The target is a Streptomyces protein containing a twin-arginine translocation signal domain, possibly shown only in part: MDRRTLLRSAGSAAVAGSLGALGVSALATPAHAAPPGTINTDQVFVTTNRLTHAPNQRGSIVIEIRSGYYGGYQYGWGSIQGSGWDPRGWVWLDISTDGGRSWSFADATYLSDGTGYTHTSGWLTQSDPNYVFRASYDSNLRAVNPYVRSGIW

The starting design is an 83-residue minibinder: MKSKEELIEEAIKLLEEIKEKAEKLGKADEESIQQVQYIIGYLELFKKKLLKSGDYSEEVIKKIEEAILYAKYLKEYLESLSQ

Backbone model:
């Protein structure tokens, strides 16, 4: 099941009826507040239905995108787990709106004396298949050639 | 545990390494410019998180702001070298 399809159905569906029946009520229902665009790391920790996407590994370091639900909406974030990373390094999240052709920095978490795992803030997913995430780890926050980078999700 | 000051100093150290490399070579590559842009993003987010949490001193916020200005100036310098 594609997360894009579920989000499109859950986040953009307007009224009971076919796609052509959006005129039964307002195009977007005002019955709920818009979800926050981001959730902090504590909120990521209490998400539900978490899944792992696009993992990559170099040495003992696994970098991945994870998803989970908060308040009924799906969020994605970058995570790092394992061991052997530089305690002066970073894990970070990039977002693309053009299917991975270009990327914008979204969030980073400075790594501690670390083994175990940590993660970035969570960012609301969108139904547009061109809206994608990647995560990276590097000791020097190198944008072009980080030590290890996840696939795209 | 790294202190807030240590986090800022690590970012400044990266900026200084980038500047020294560019000065030694007399030029800047695209990776260095993008790396500085990412450091600016990190510092701006760090400042925002500290202000939101309230767990900061005026001195720490001032140091972050100075580092951001230095990084922005360095980015312009590197861009001038790449022309």
């Amino acid at each position: 099941m594609d997360r894009r399809t579920l989000l499109r159905s859950a986040g953009s569906a307007a009224v009971a009826g076919s796609l052509g029946a959006l005129g039964v009520s307002a195009l977007a229902t005002p019955a709920h507040a818009a979800p926050p665009g981001t959730i902090n790391t504590d909120q990521v920790f209490v998400t539900t239905n978490r899944l792992t996407h696009a993992p990559n590994q170099r040495g003992s370091i696994v970098i991945e995108i994870r998803s989970g639900y908060y308040g009924g909406y799906q969020y994605g974030w970058g995570s790092i787990q394992g061991s052997g990373w530089d305690p002066r390094g970073w894990v970070w999240l990039d977002i693309s709106t053009d299917g991975g052709r270009s990327w914008s920095f979204a969030d980073a978490t400075y790594l501690s004396d670390g083994t175990g795992y940590t993660h970035t803030s969570g960012w609301l997913t969108q139904s547009d298949p061109n809206y994608v995430f990647r995560a990276s780890y590097d000791s020097n926050l190198r944008a072009v050639n980080p030590y290890v980078r996840s696939g795209i999700w | 545990m790294k202190s807030k000051e240590e986090l800022i100093e690590e970012a400044i150290k990266l900026l200084e390494e980038i500047k020294e490399k560019a000065e030694k070579l007399g030029k800047a590559d695209e990776e260095s410019i993008q790396q500085v842009q990412y450091i600016i993003g990190y510092l701006e987010l760090f400042k925002k998180k500290l202000l939101k949490s309230g767990d900061y001193s005026e001195e720490v916020i001032k140091k972050i702001e100075e580092a951001i200005l230095y990084a922005k100036y360095l980015k312009e310098y590197l861009e001038s070298l790449s022309q």

Two binder helices face the site. The target's strands present Trp90, Trp92, Phe105, Ala108 and Tyr110, along with the acidic Asp94 and Asp107, and a neighboring loop runs from Ser139 to Asn145. All structures and binding outcomes here are computed, and none has been measured. Each trial alters the incumbent, the best design so far, and is compared with it.

Trial 1 makes the change L7Q in helix 1, where the leucine rests against target Tyr110. Predicted affinity is much lower, and the variant cannot be placed reliably. A polar amide is probably a poor substitute for hydrocarbon beside an aromatic ring.

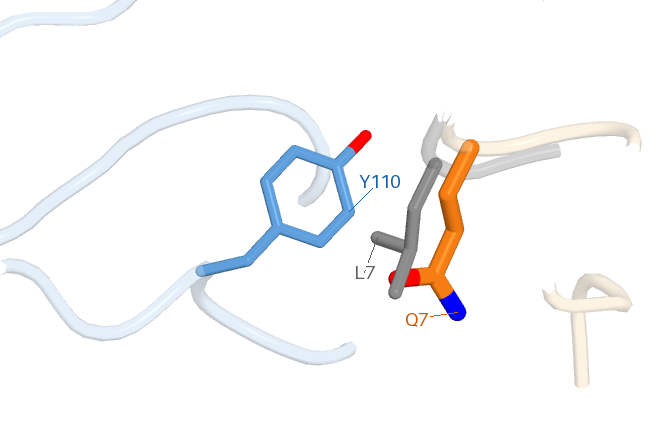
L7Q near target Tyr110, overlaid on the earlier pose, with the old side chain gray, the new one orange and target residues blue. Dashes in these pictures mark polar contacts in a single prediction; the description keeps to bonds found in a majority of the models.

Trial 2 tests L45V in helix 2, at a leucine touching target Phe105 and Asp107. The calculation strongly disfavors it and gives no dependable pose. Valine is shorter and less suited to helices, so it may fail to reach the strand.

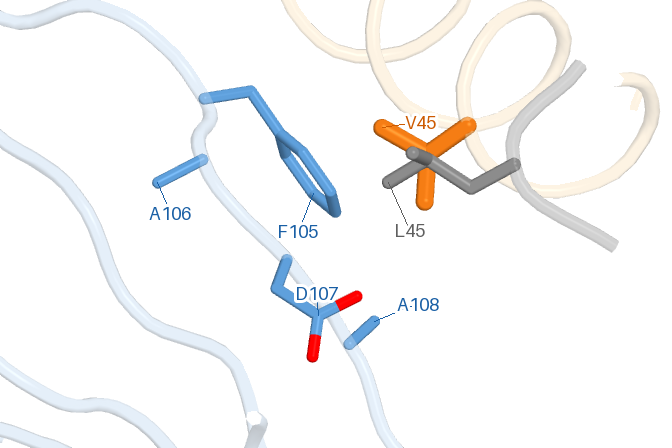
L45V beside target Phe105, Ala106, Asp107 and Ala108.

Trial 3 combines K13Y and Y38W. Lys13 lies near the like charge of target Arg88, while Tyr38 contacts Trp92, Phe105 and Ala143 and hydrogen-bonds to Asp94. The variant is a poorer predicted binder, with an uncertain placement. Loss of the tyrosine hydroxyl could matter, but the two changes cannot be separated.

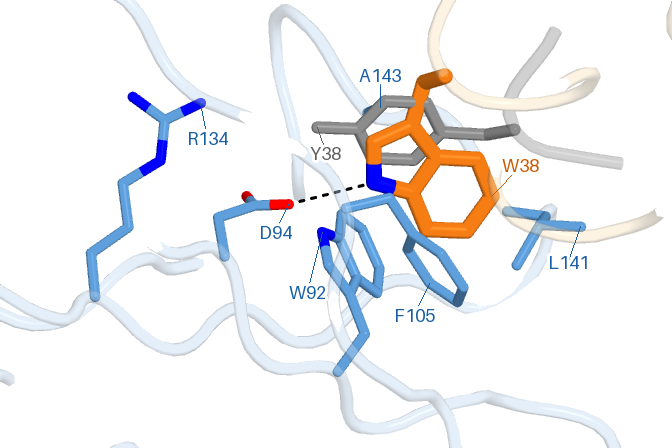
Y38W among target Trp92, Asp94, Phe105 and Arg134.

Trial 4 introduces K52E, reversing a charge in helix 2 that has no persistent target contact. The change is computed to be highly unfavorable. No trustworthy pose emerges, and the contacts offer no explanation.

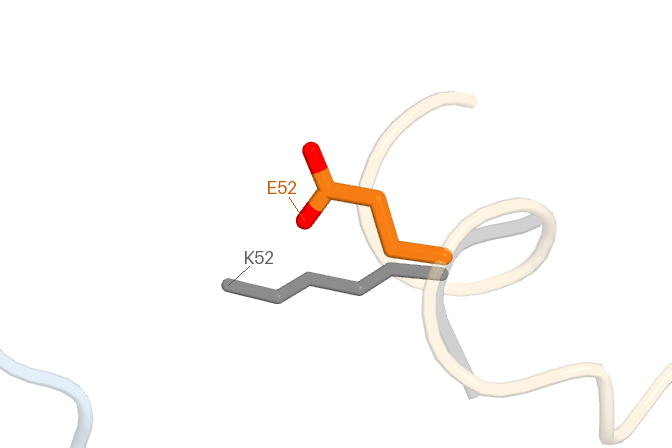
K52E overlaid on the earlier pose, with no target residue close enough to draw.

Trial 5 pairs Q35N with L45M. Gln35 hydrogen-bonds to the backbone of target Asn140 and touches Arg142; Leu45 meets Phe105 and Asp107. The pair is inferior by the score, and its binding mode is unresolved. Either the shorter amide or the more flexible methionine could be responsible.

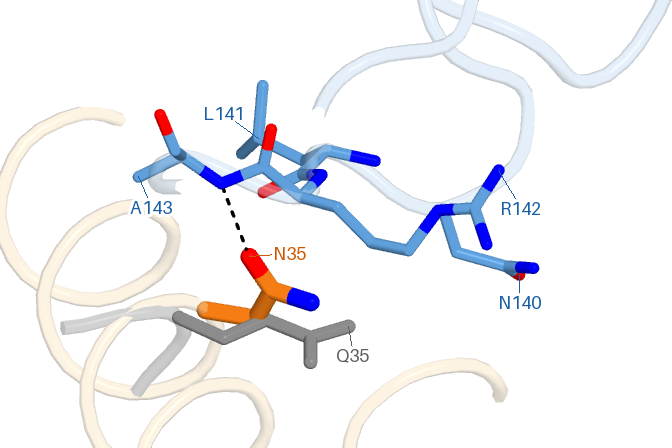
Q35N beside target Asn140, Leu141, Arg142 and Ala143.

In trial 6, E10Y replaces a helix 1 glutamate that lies against target Tyr110. Predicted affinity is lower, with no well-defined pose. The rigid ring may fit less easily than the flexible glutamate.

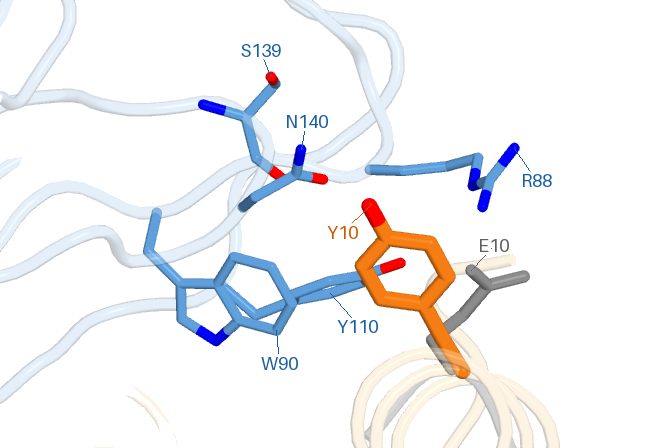
E10Y overlaid on the earlier pose, near target Arg88, Trp90 and Tyr110.

Trial 7 tries E10D at the same glutamate next to target Tyr110. This is a far poorer predicted binder, again of uncertain placement. Since the charge is retained, both results at this position suggest that glutamate's length and flexibility matter.

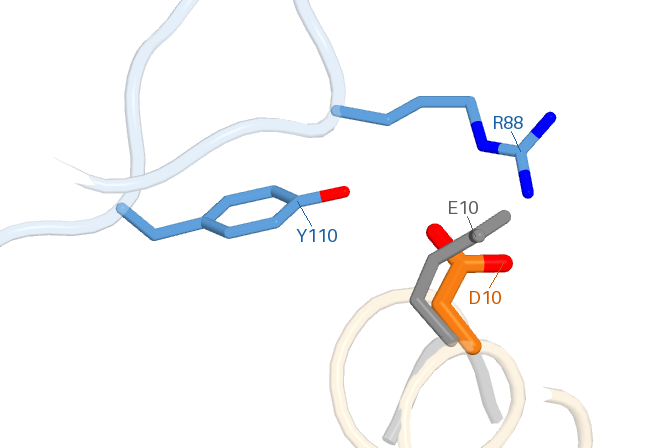
E10D overlaid on the earlier pose, near target Arg88 and Tyr110.

Trial 8 makes Y42F, removing the hydroxyl from a helix 2 ring that touches target Trp90 and Ala108. The calculation favors the change, and this variant becomes the incumbent. The pose shifts, and Phe42 contacts target Trp92, Phe105, Ala108, Leu141 and Ala143. Binder Leu14 moves from Asn140 to Leu141, Glu17 gains a salt bridge with Arg142, and Lys13 leaves the vicinity of Arg88, although Gln34 loses Val144. Without a hydroxyl to bury, the ring can probably settle further into these nonpolar surroundings.

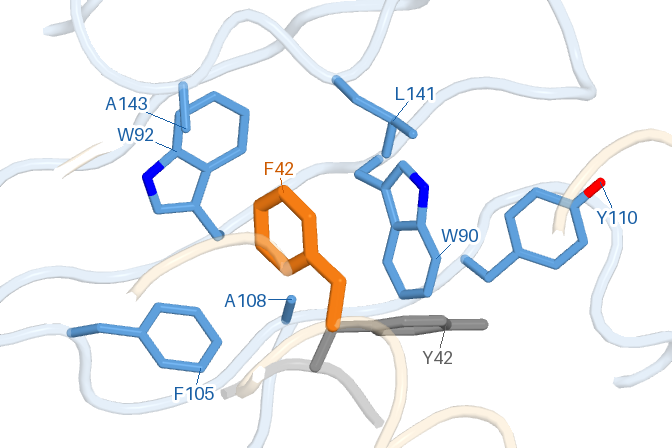
Y42F among target Trp90, Trp92, Phe105, Ala108, Leu141 and Ala143.

Trial 9 tests Q35D. In the incumbent, Gln35 hydrogen-bonds to the backbone of target Leu141 and Ala143 and touches Arg142. Predicted affinity is far lower, and no reliable pose is found. Aspartate cannot donate hydrogen bonds and, like the asparagine tried earlier, may be too short to reach the loop.

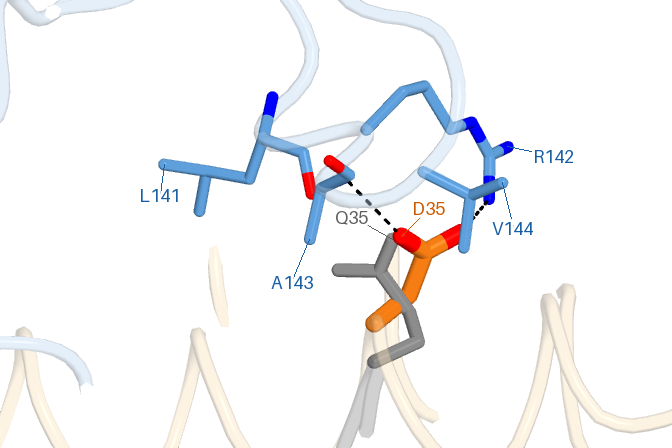
Q35D beside target Leu141, Arg142, Ala143 and Val144.

Trial 10 combines K4Y in helix 1 with K52E; neither lysine has a lasting contact with the target. The pair is superior by the score, and both changes are carried forward. The new side chains also lack steady contacts. Elsewhere, binder Met1 reaches target Asp113, the Lys2 backbone hydrogen-bonds to Tyr110, and Gln35 meets Val144, while Phe42 loses Ala143 and Leu45 loses Asp107. Any effect is presumably indirect, and neither change can be credited alone. K52E by itself was strongly disfavored in the starting design, so its effect may depend on context.

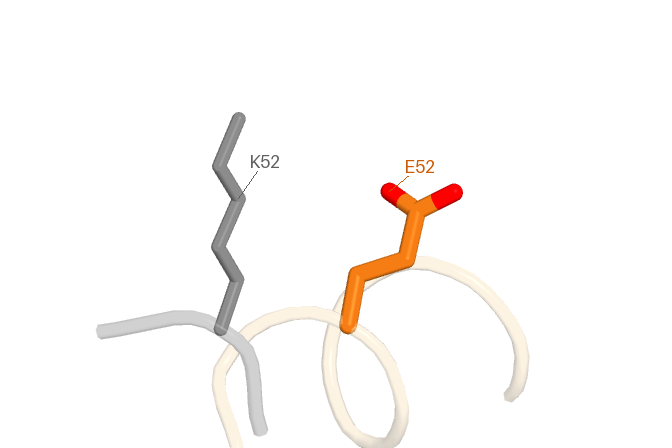
K52E, with no target residue near enough to show.

Trial 11 makes L45F, where leucine now touches target Phe105 and Ala108. The change is computed to be unfavorable. Phe45 keeps both partners, but binder Phe42 loses Ala108, suggesting that the larger ring crowds its neighbor. Given the valine result, leucine appears to be about the size this space accepts.

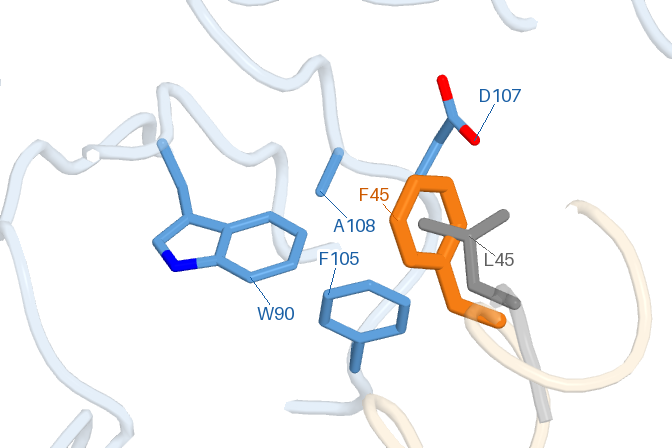
L45F near target Trp90, Phe105, Asp107 and Ala108.

Trial 12 introduces Y38T. The tyrosine contacts target Trp92, Phe105, Ala143 and Val144 and hydrogen-bonds to Asp94 and Arg134. The result is a much poorer predicted binder. Thr38 touches only Ala143, and despite some new contacts elsewhere, binder Leu7 loses Trp90 and Glu31 loses its bond to Asn145. Tyrosine probably suits this spot because its ring covers nonpolar surface while carrying a hydroxyl out to the charged pair.

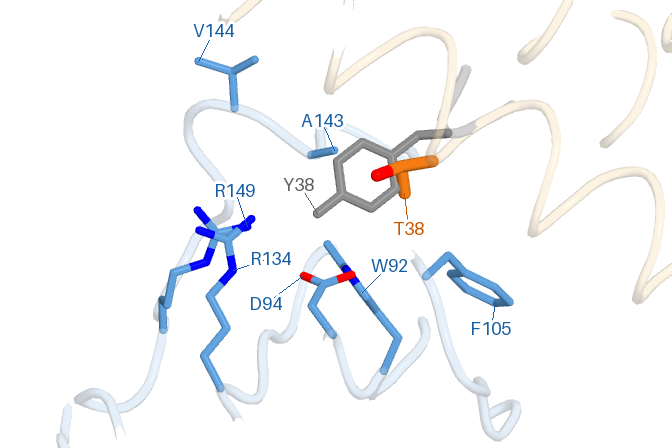
Y38T among target Trp92, Asp94, Phe105, Arg134 and Ala143.

Trial 13 tests L14I in helix 1, at a leucine lying against target Leu141 and Arg142. Predicted affinity is higher, making this the new incumbent. Ile14 keeps both contacts, and binder Glu10 gains a hydrogen bond to the Leu141 backbone. The different branching may seat the helix more snugly against the loop.

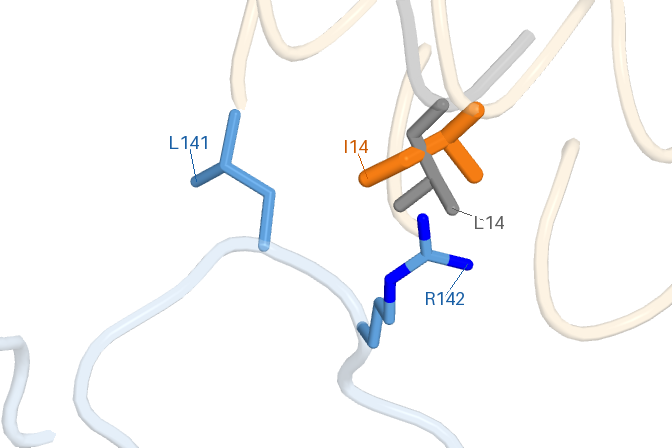
L14I beside target Leu141 and Arg142.

In trial 14, E17Y replaces the glutamate that forms a salt bridge with target Arg142. It is heavily disfavored by the calculation. Tyr17 finds no steady partner, binder Ile14 loses Arg142, Glu10 loses its bond to Leu141, and Met1 leaves Asp113. The charge pair seems to help hold helix 1 against the loop.

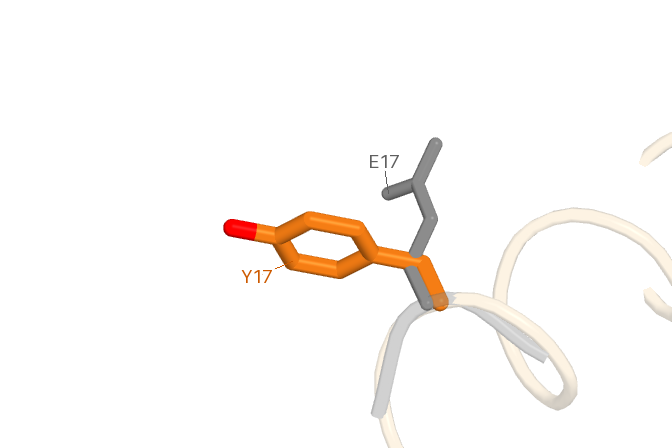
E17Y with the old binder overlaid on the new pose and no target residue close enough to draw.

Trial 15 makes F42N, at the ring now surrounded by target Trp90, Trp92, Phe105, Ala108 and Leu141. The variant is far inferior by the score and cannot be positioned with confidence. A small amide would leave this hydrophobic space underfilled and, like tyrosine, bring a polar group into it.

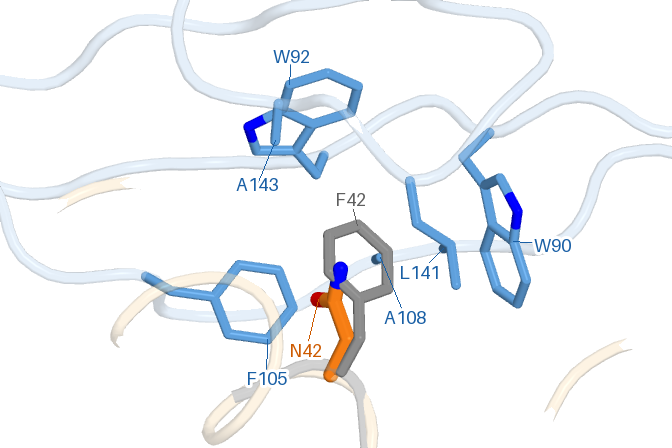
F42N overlaid on the earlier pose, among target Trp90, Trp92, Phe105 and Leu141.

Trial 16 tries I14D, where isoleucine contacts target Leu141 and Arg142. Predicted affinity is sharply lower. The pose shifts: Asp14 touches Val144 instead of Leu141, and both it and binder Glu10 form salt bridges with Arg142. Meanwhile, binder Leu7 loses Trp90 and Lys2 loses its bond to Tyr110. The new charge pairs apparently cannot repay the loss of nonpolar packing.

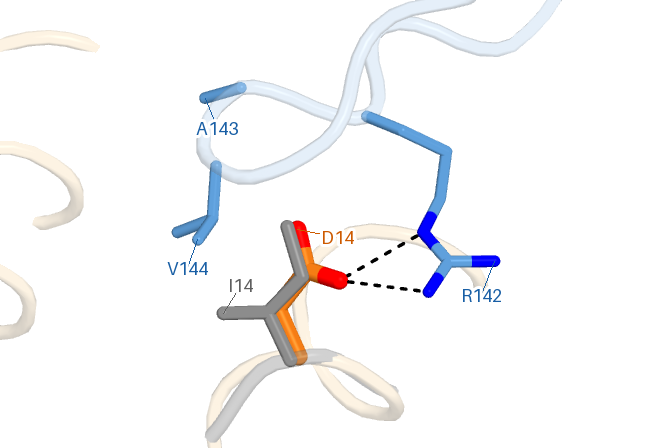
I14D near target Arg142, Ala143 and Val144, with the old binder overlaid on the new pose.

Trial 17 tests E31L in helix 2, where glutamate touches target Val144 and hydrogen-bonds to Asn145. The change is computed to be strongly unfavorable. Leu31 retains Val144 but cannot make the hydrogen bond, and binder Met1 loses Asp113. This edge of the site probably needs a polar partner.

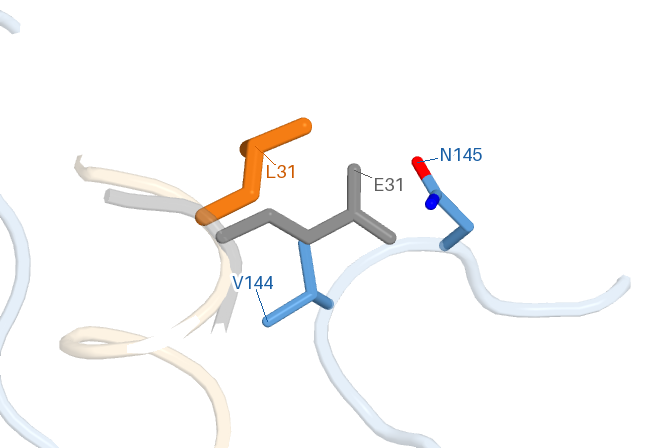
E31L beside target Val144 and Asn145.

The best design overall comes from trial 13 and carries K4Y, L14I, Y42F and K52E. It is a far better predicted binder than the start, with a confidently modelled interface: MKSYEELIEEAIKILEEIKEKAEKLGKADEESIQQVQYIIGFLELFKKKLLESGDYSEEVIKKIEEAILYAKYLKEYLESLSQ

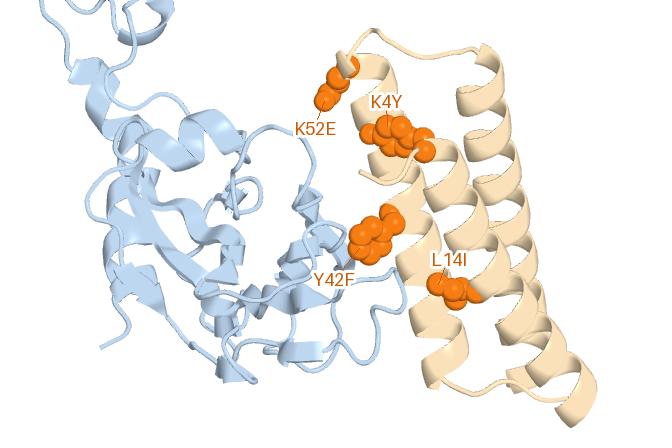
The final complex, with the target pale blue, the binder pale orange and side chains that differ from the start as orange spheres.

For this target, the predictions favor a hydrophobic center bordered by well-placed polar groups. At the center, binder position 42 calls for a nonpolar ring among target Trp90, Trp92, Phe105 and Leu141. Position 38 calls for tyrosine, with its hydroxyl reaching Asp94 and Arg134. Branched aliphatic side chains complete the patch: Leu7 against target Trp90, Ile14 against Leu141, and Leu45 against Phe105 and Ala108. Binder Phe46 also contacts Trp90 and Leu141, but is untested.

Along the target's loop, the predictions favor long polar side chains on the binder: Glu10 and Gln35 for backbone hydrogen bonds, Glu17 for Arg142, and Glu31 for Asn145. They argue against shortening Glu10, Gln35 or Tyr38, putting polar groups at positions 7, 14 or 42, making Leu45 smaller or larger, and trading the glutamates along the loop for hydrophobic residues.